A tyrosine on a helix of the leucine-responsive regulatory protein from Jannaschia rubra marks the target site, beside an exposed strand edge.

Target sequence: MLDDIDRRILRRWQADPDMTAADLAAAIGLPAATVARRIERLREAGVLRGVHSVIDWTALGYAVEVSLRVQLDKTAPRAFDTFMAAARKVPEVTEMQTFLGRVDLRLTVIARDMAHWQSLYRDAILTLPHIAEIEALMHVATVKTDQTLPI

Starting minibinder: SSPLEERARLFDLAIAEFDAWVAAGSGRPRTVEFVAPVSTIVAEFIPDPDDPDGHWLYFRLRFGPDDDDQ

Computed backbone of the complex, before any changes:
Amino acid sequence: MLDDIDRRILRRWQADPDMTAADLAAAIGLPAATVARRIERLREAGVLRGVHSVIDWTALGYAVEVSLRVQLDKTAPRAFDTFMAAARKVPEVTEMQTFLGRVDLRLTVIARDMAHWQSLYRDAILTLPHIAEIEALMHVATVKTDQTLPI
Amino acid sequence: SSPLEERARLFDLAIAEFDAWVAAGSGRPRTVEFVAPVSTIVAEFIPDPDDPDGHWLYFRLRFGPDDDDQ
């Protein structure tokens, strides 16, 4: 599906998303129209899924981040669907993933301060349906975050 | 009575202990455990080694089998 030209475009563009098609074309040695057409094909194929800003939520006043590890009571056939539907309604939950293994779901939760976290956990998280076990792990530090793919 | 009311009560107990630990100066790690008929909470209060005013709070809650649902 991807050829060498596509990979060269994506490699440069992920490193500097502000590059125009003309900038990329100059870096690769191709006409700008060719590069623009390649980019459009990548979008249409779903390879290039979008561009978005990355915003530091601590700068917006969210001083607390918590990782939740959830195990559900799976005696009900719809435990996952019911839990996920309810959890999606909590705005402070910024990420939710399902797993195969001991942990069924992981959620990322942000809060303004410890008081907000405590009320959120008590009133919005512990009330979610079908929880069998839940751990709340306070985030300490990010050791590595590399948003460039190794291509 | 409900498992949700029990969960809230155990959480409130753990938070009360956390508030007391903070008020006492939060100088040493502390672990608390509260056990109820179908639920358990374990909480750990940990001073932040990099922030003298900071602290870490870990919770683990386990809910036992819900025989009363049937």

That tyrosine is Tyr121. The binder lays its first helix against the target's helix and pairs its third strand with the target's strand. The binder has 70 residues, so every higher number below belongs to the target. All structures and outcomes here are computed, and only experiments could confirm them.

## Mutant 1

Q: What do Leu57→Met and Arg60→Met do in the binder's third strand?

A: The modelled interaction gets weaker, so the parent stays. Leu57 rests on target Met114 and Arg60 on Glu135. Removing a positive charge beside that glutamate may hurt, but the mutant cannot be placed reliably and neither mutation is isolated.

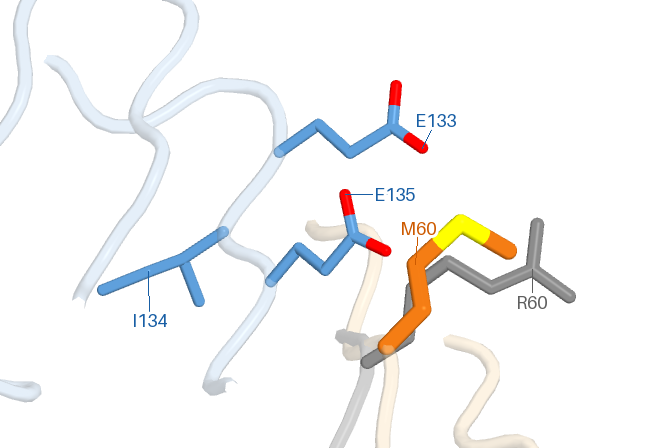
Arg60→Met, with the old side chain gray, the new one orange, and target Glu133, Ile134 and Glu135 blue. Each close-up shows one of several predicted models, with close polar atoms joined by dashes; the text follows the consensus of the predictions, so the two can differ.

## Mutant 2

Q: How do Phe18→Ile in the helix and Leu61→Ile in the strand fare?

A: The pair is predicted to be deleterious and is dropped. In the parent, Phe18 touches target Met114, while Leu61 nestles against Tyr121, Leu126 and Ile134. Isoleucine branches nearer the backbone and may fit less well, though no dependable model shows the new contacts.

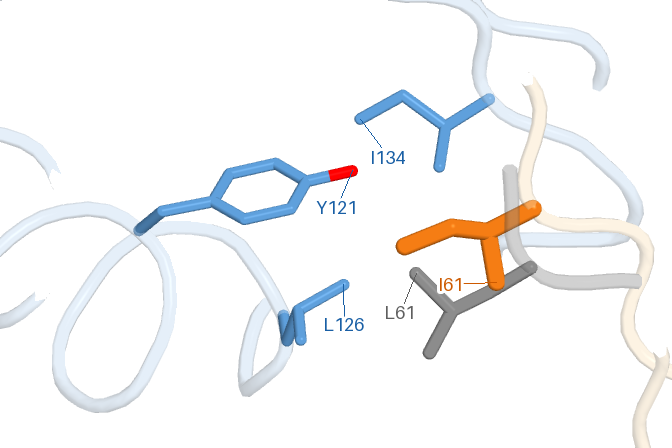
Leu61→Ile beside target Tyr121, Leu126 and Ile134.

## Mutant 3

Q: What follows from Leu57→Ile and Tyr58→Phe, neighbors on the strand?

A: This mutant is expected to be a weaker binder and is set aside. Leu57 meets target Met114, and Tyr58 lies on Glu135 and Leu137, hydrogen-bonding to the glutamate. Phenylalanine lacks the necessary hydroxyl, a possible cause that the uncertain model cannot confirm.

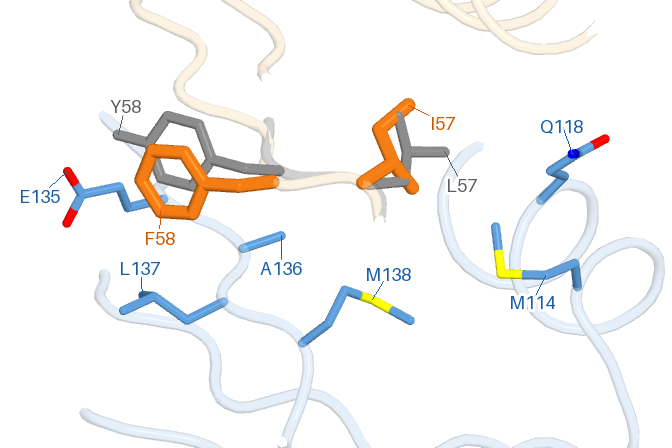
Leu57→Ile and Tyr58→Phe near target Met114, Glu135 and Leu137.

## Mutant 4

Q: What happens with Arg7→Tyr in the helix and Leu61→Trp in the strand?

A: Predicted binding weakens, and the parent is kept. Arg7 hydrogen-bonds to the backbone of target Leu126, and Leu61 sits against Tyr121. Tryptophan might crowd that spot, but the mutant's position on the target is unresolved.

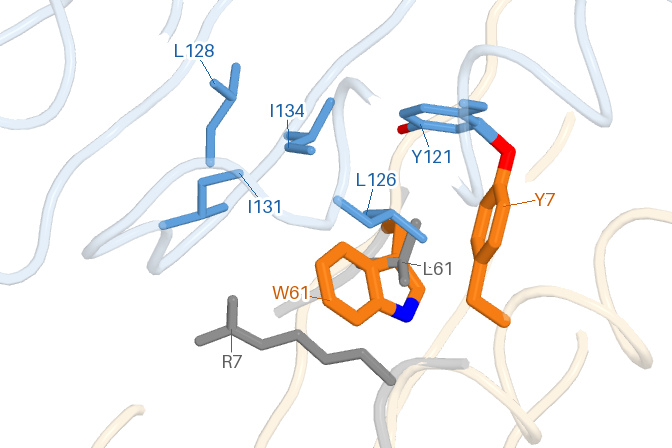
Arg7→Tyr and Leu61→Trp with target Tyr121, Leu126 and Ile134.

## Mutant 5

Q: How do the helix mutations Asp12→Glu and Ile15→Glu compare with the parent?

A: They are predicted to be deleterious together and are not retained. Asp12 forms a salt bridge with target Arg122, and Ile15 leans on Gln118. Lengthening the acid or putting charge at a packing position could be responsible; no trustworthy arrangement emerges to tell.

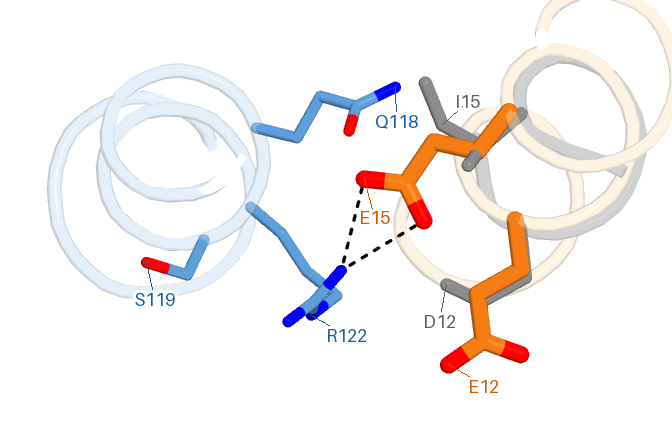
Asp12→Glu and Ile15→Glu facing target Gln118, Ser119 and Arg122.

## Mutant 6

Q: What is the effect of Leu4→Trp, early in the helix?

A: The modelled interaction gets stronger, making this the new parent. Leu4 rests on target Thr127, whereas Trp4 only grazes Arg122, Leu126 and Thr127. Elsewhere, binder Ala8 reaches Arg122, Ile15 reaches Met114 and Phe18 reaches Val140, while Arg7 loses its hydrogen bond and Phe11 leaves Arg122 and Leu126. The gain may reflect the helix resettling, since tryptophan's own contacts explain little.

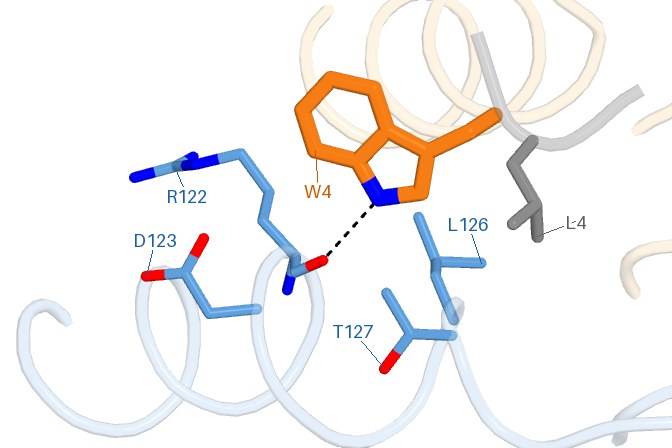
Leu4→Trp near target Arg122, Leu126 and Thr127.

## Mutant 7

Q: What comes of pairing Ala8→Arg in the helix with Leu61→Gln in the strand?

A: The mutant is expected to be a much stronger binder, and both mutations carry forward. Ala8 simply touches target Arg122. Arg8, despite the like charge, lies against it, hydrogen-bonds to its backbone, reaches Leu126 and forms a salt bridge with Asp123. Gln61 keeps the backbone pairing with Ile134 and adds a hydrogen bond to Tyr121. Either set of polar contacts could contribute.

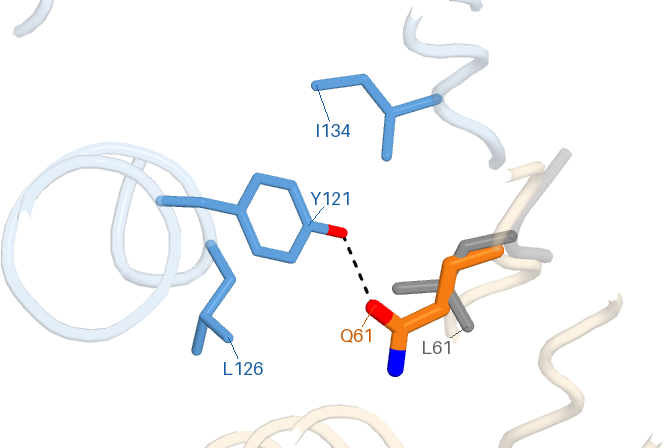
Leu61→Gln among target Tyr121, Leu126 and Ile134.

## Mutant 8

Q: How does the loop mutation Asp66→Asn fare?

A: It is predicted to be neutral, so the parent stands. Asp66 hydrogen-bonds to the backbone of target His130, while Asn66 merely brushes Asp73. Binder Arg8 also slips off Leu126. The loop's hydrogen bond appears dispensable.

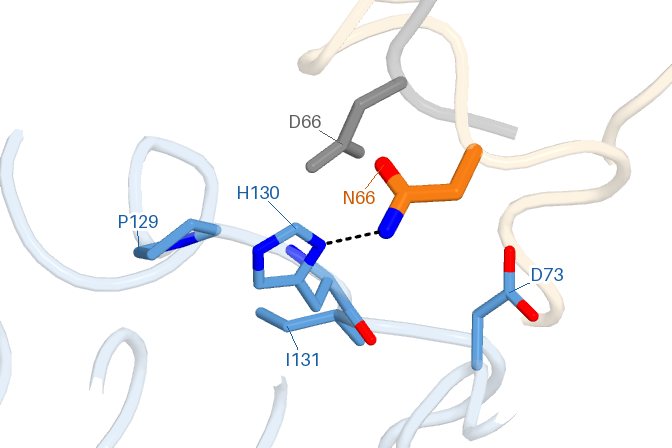
Asp66→Asn with target Asp73 and His130.

## Mutant 9

Q: What does Gln61→Tyr do in the strand?

A: The modelled interaction gets much weaker, and Gln61 stays. Tyr61 keeps the backbone pairing and presses against target Tyr121, Leu126 and Ile134, but gives up the hydrogen bond to Tyr121. Binder Phe18 and Leu57 leave Met114, although the helix gains other contacts. A compact polar partner seems to suit Tyr121 better than added bulk.

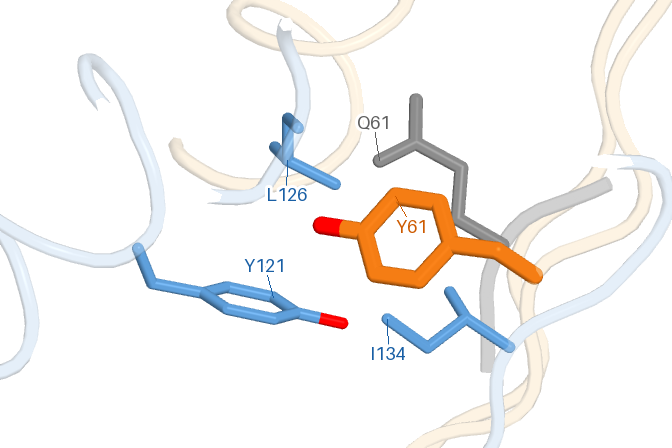
Gln61→Tyr beside target Tyr121, Leu126 and Ile134.

## Mutant 10

Q: What results from Phe63→Leu, further along the strand?

A: A weaker binder is expected, so Phe63 remains. Its ring covers target Leu126, Ile131, Ala132 and Ile134. Leucine preserves the backbone hydrogen bond to Ala132 but packs against only Leu126 and Ile131, suggesting it is too small to span this hydrophobic patch.

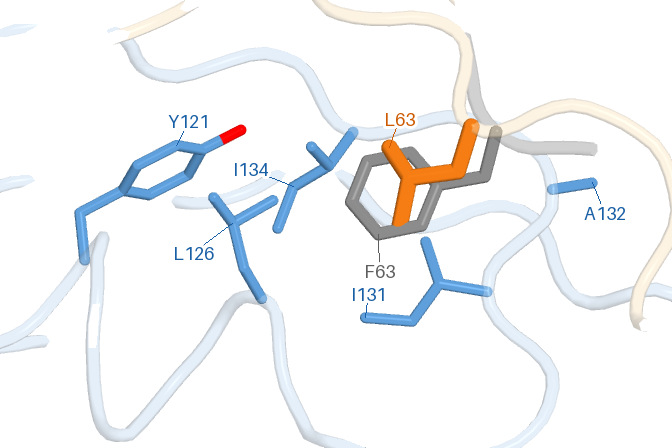
Phe63→Leu against target Leu126, Ile131, Ala132 and Ile134.

## Mutant 11

Q: How do the strand mutations Gly54→Ala and Phe59→Tyr perform?

A: The combination is predicted to be deleterious and is discarded. Position 54 has no lasting target contact either way. Phe59 fits against target Trp117, Tyr121 and Ala136, and Tyr59 exchanges the Trp117 packing for a hydrogen bond. Binder Phe18 and Leu57 lose Met114, which may matter, but neither mutation can be singled out.

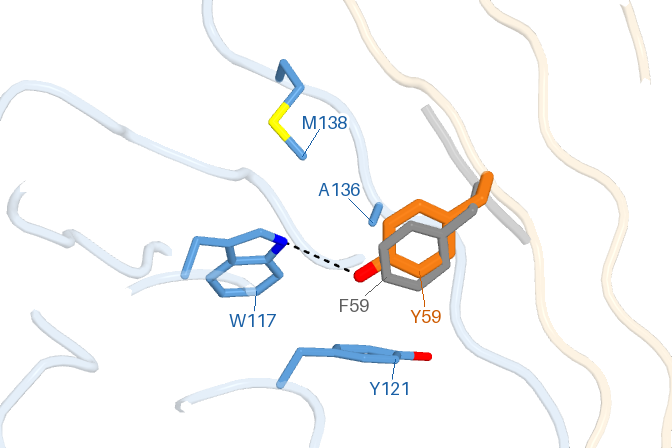
Phe59→Tyr near target Trp117, Tyr121 and Ala136.

## Mutant 12

Q: What happens with Arg7→Ile in the helix?

A: The mutation is predicted to be beneficial and joins the parent. Both side chains touch target Leu126, for which nonpolar isoleucine is plausibly the better partner. The binder also shifts: Phe18 meets Val140 and Asp48 hydrogen-bonds to His139, while Arg8, Asp12 and Leu57 lose some packing. The gain may therefore be partly indirect.

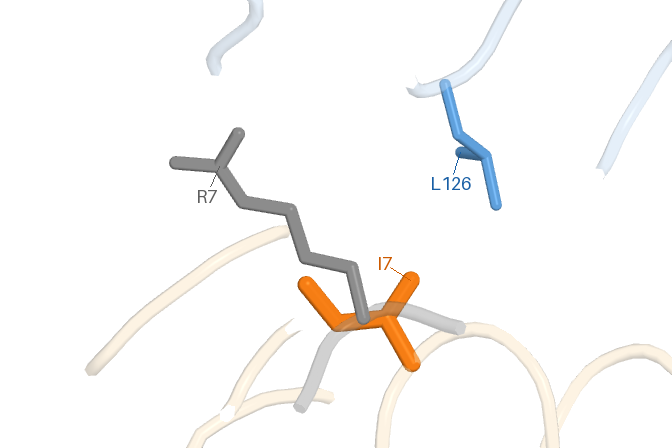
Arg7→Ile next to target Leu126.

## Mutant 13

Q: What do Trp4→Leu in the helix and Phe59→Tyr in the strand do together?

A: The modelled interaction gets stronger, and both are kept. Leu4 touches target Leu126, as Trp4 does in the parent. Tyr59 again trades packing against Trp117 for a hydrogen bond, retaining Tyr121, Ala136 and Met138. Binder Arg60 loses a salt bridge to Glu135, and Phe63 leaves Ile134. Given mutants 6 and 11, both positions seem to depend on context, and the credit cannot be divided.

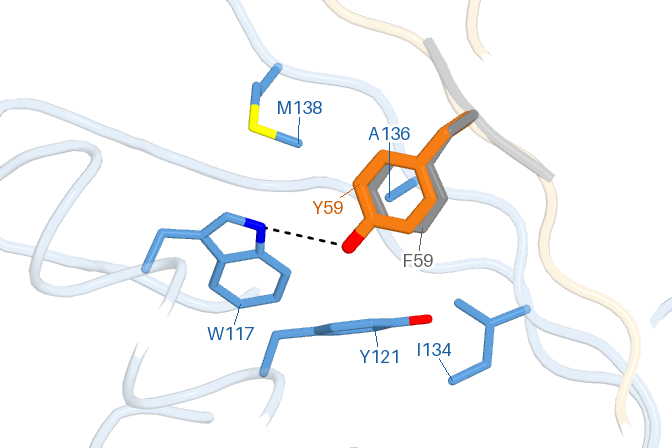
Phe59→Tyr among target Trp117, Tyr121, Ala136 and Met138.

## Mutant 14

Q: How does Arg8→Tyr in the helix compare?

A: Predicted binding is about the same, and Arg8 is retained. Tyr8 lies on target Arg122 and Leu126, without arginine's hydrogen bond or its salt bridge to Asp123. Binder Asp12 loses its salt bridge too, and Tyr59 its bond to Trp117. New packing and relief from charge repulsion may offset these losses.

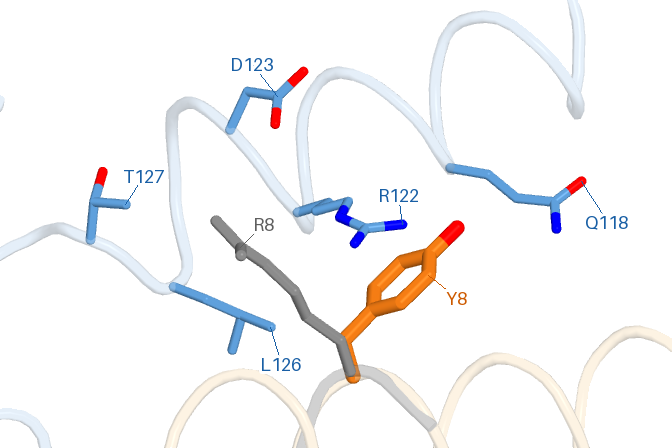
Arg8→Tyr facing target Arg122, Asp123 and Leu126.

## Mutant 15

Q: What does Phe63→Leu do in the present parent?

A: Here it is predicted to be neutral, and the parent is unchanged. Leucine keeps target Leu126 and Ile131 but loses packing against Ala132, while binder Tyr58 gains Leu137. Unlike in mutant 10, Phe63 has no Ile134 contact to forfeit, which may explain the difference.

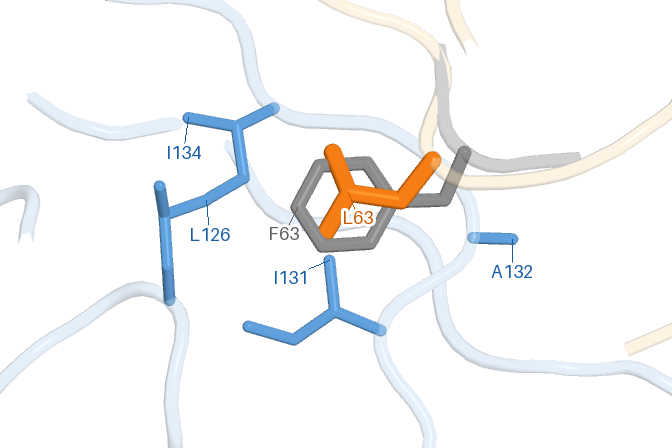
Phe63→Leu beside target Leu126, Ile131, Ala132 and Ile134.

## Mutant 16

Q: What follows from Asp51→Asn in a loop and Gln61→His in the strand?

A: The modelled interaction holds roughly steady, and neither mutation is adopted. Position 51 only skims target His139 in either form. His61 preserves the hydrogen bonds to Tyr121 and the Ile134 backbone, although binder Tyr59 loses its bond to Trp117. Histidine appears able to fill glutamine's role.

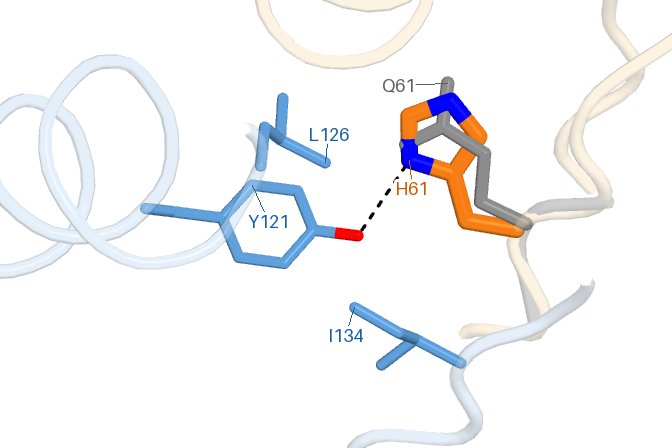
Gln61→His with target Tyr121, Leu126 and Ile134.

## What the target wants

The best design is mutant 13, expected to be a much stronger binder than the start. It carries Arg7→Ile, Ala8→Arg, Phe59→Tyr and Leu61→Gln, with position 4 back at leucine.

Final sequence: SSPLEEIRRLFDLAIAEFDAWVAAGSGRPRTVEFVAPVSTIVAEFIPDPDDPDGHWLYYRQRFGPDDDDQ

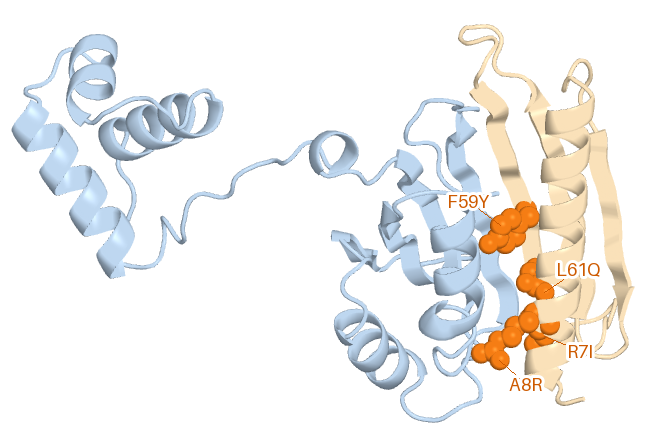
The final complex, with the target pale blue, the binder pale orange and side chains that differ from the start as orange spheres.

The predictions favor a binder strand whose backbone pairs along target Ala132 to Val140, with a helix covering Gln118 to Leu126. The clearest preference is at binder position 61, for a modest-sized polar side chain, glutamine or apparently histidine, that hydrogen-bonds to target Tyr121. Around it, the favored design has aromatic rings at 11 and 59 against Tyr121, and hydrophobic residues at 4, 7 and 63 against Leu126. Phenylalanine is the safer choice at 63, while the value of a hydroxyl at 59 remains uncertain. Position 8 accepts arginine or tyrosine against target Arg122.

The predictions argue most strongly against tyrosine at 61. More tentatively, because these mutations come only in pairs, they disfavor isoleucine or tryptophan there, glutamates at 12 and 15, and replacing binder Leu57 together with Tyr58 or Arg60, the residues facing target Glu135.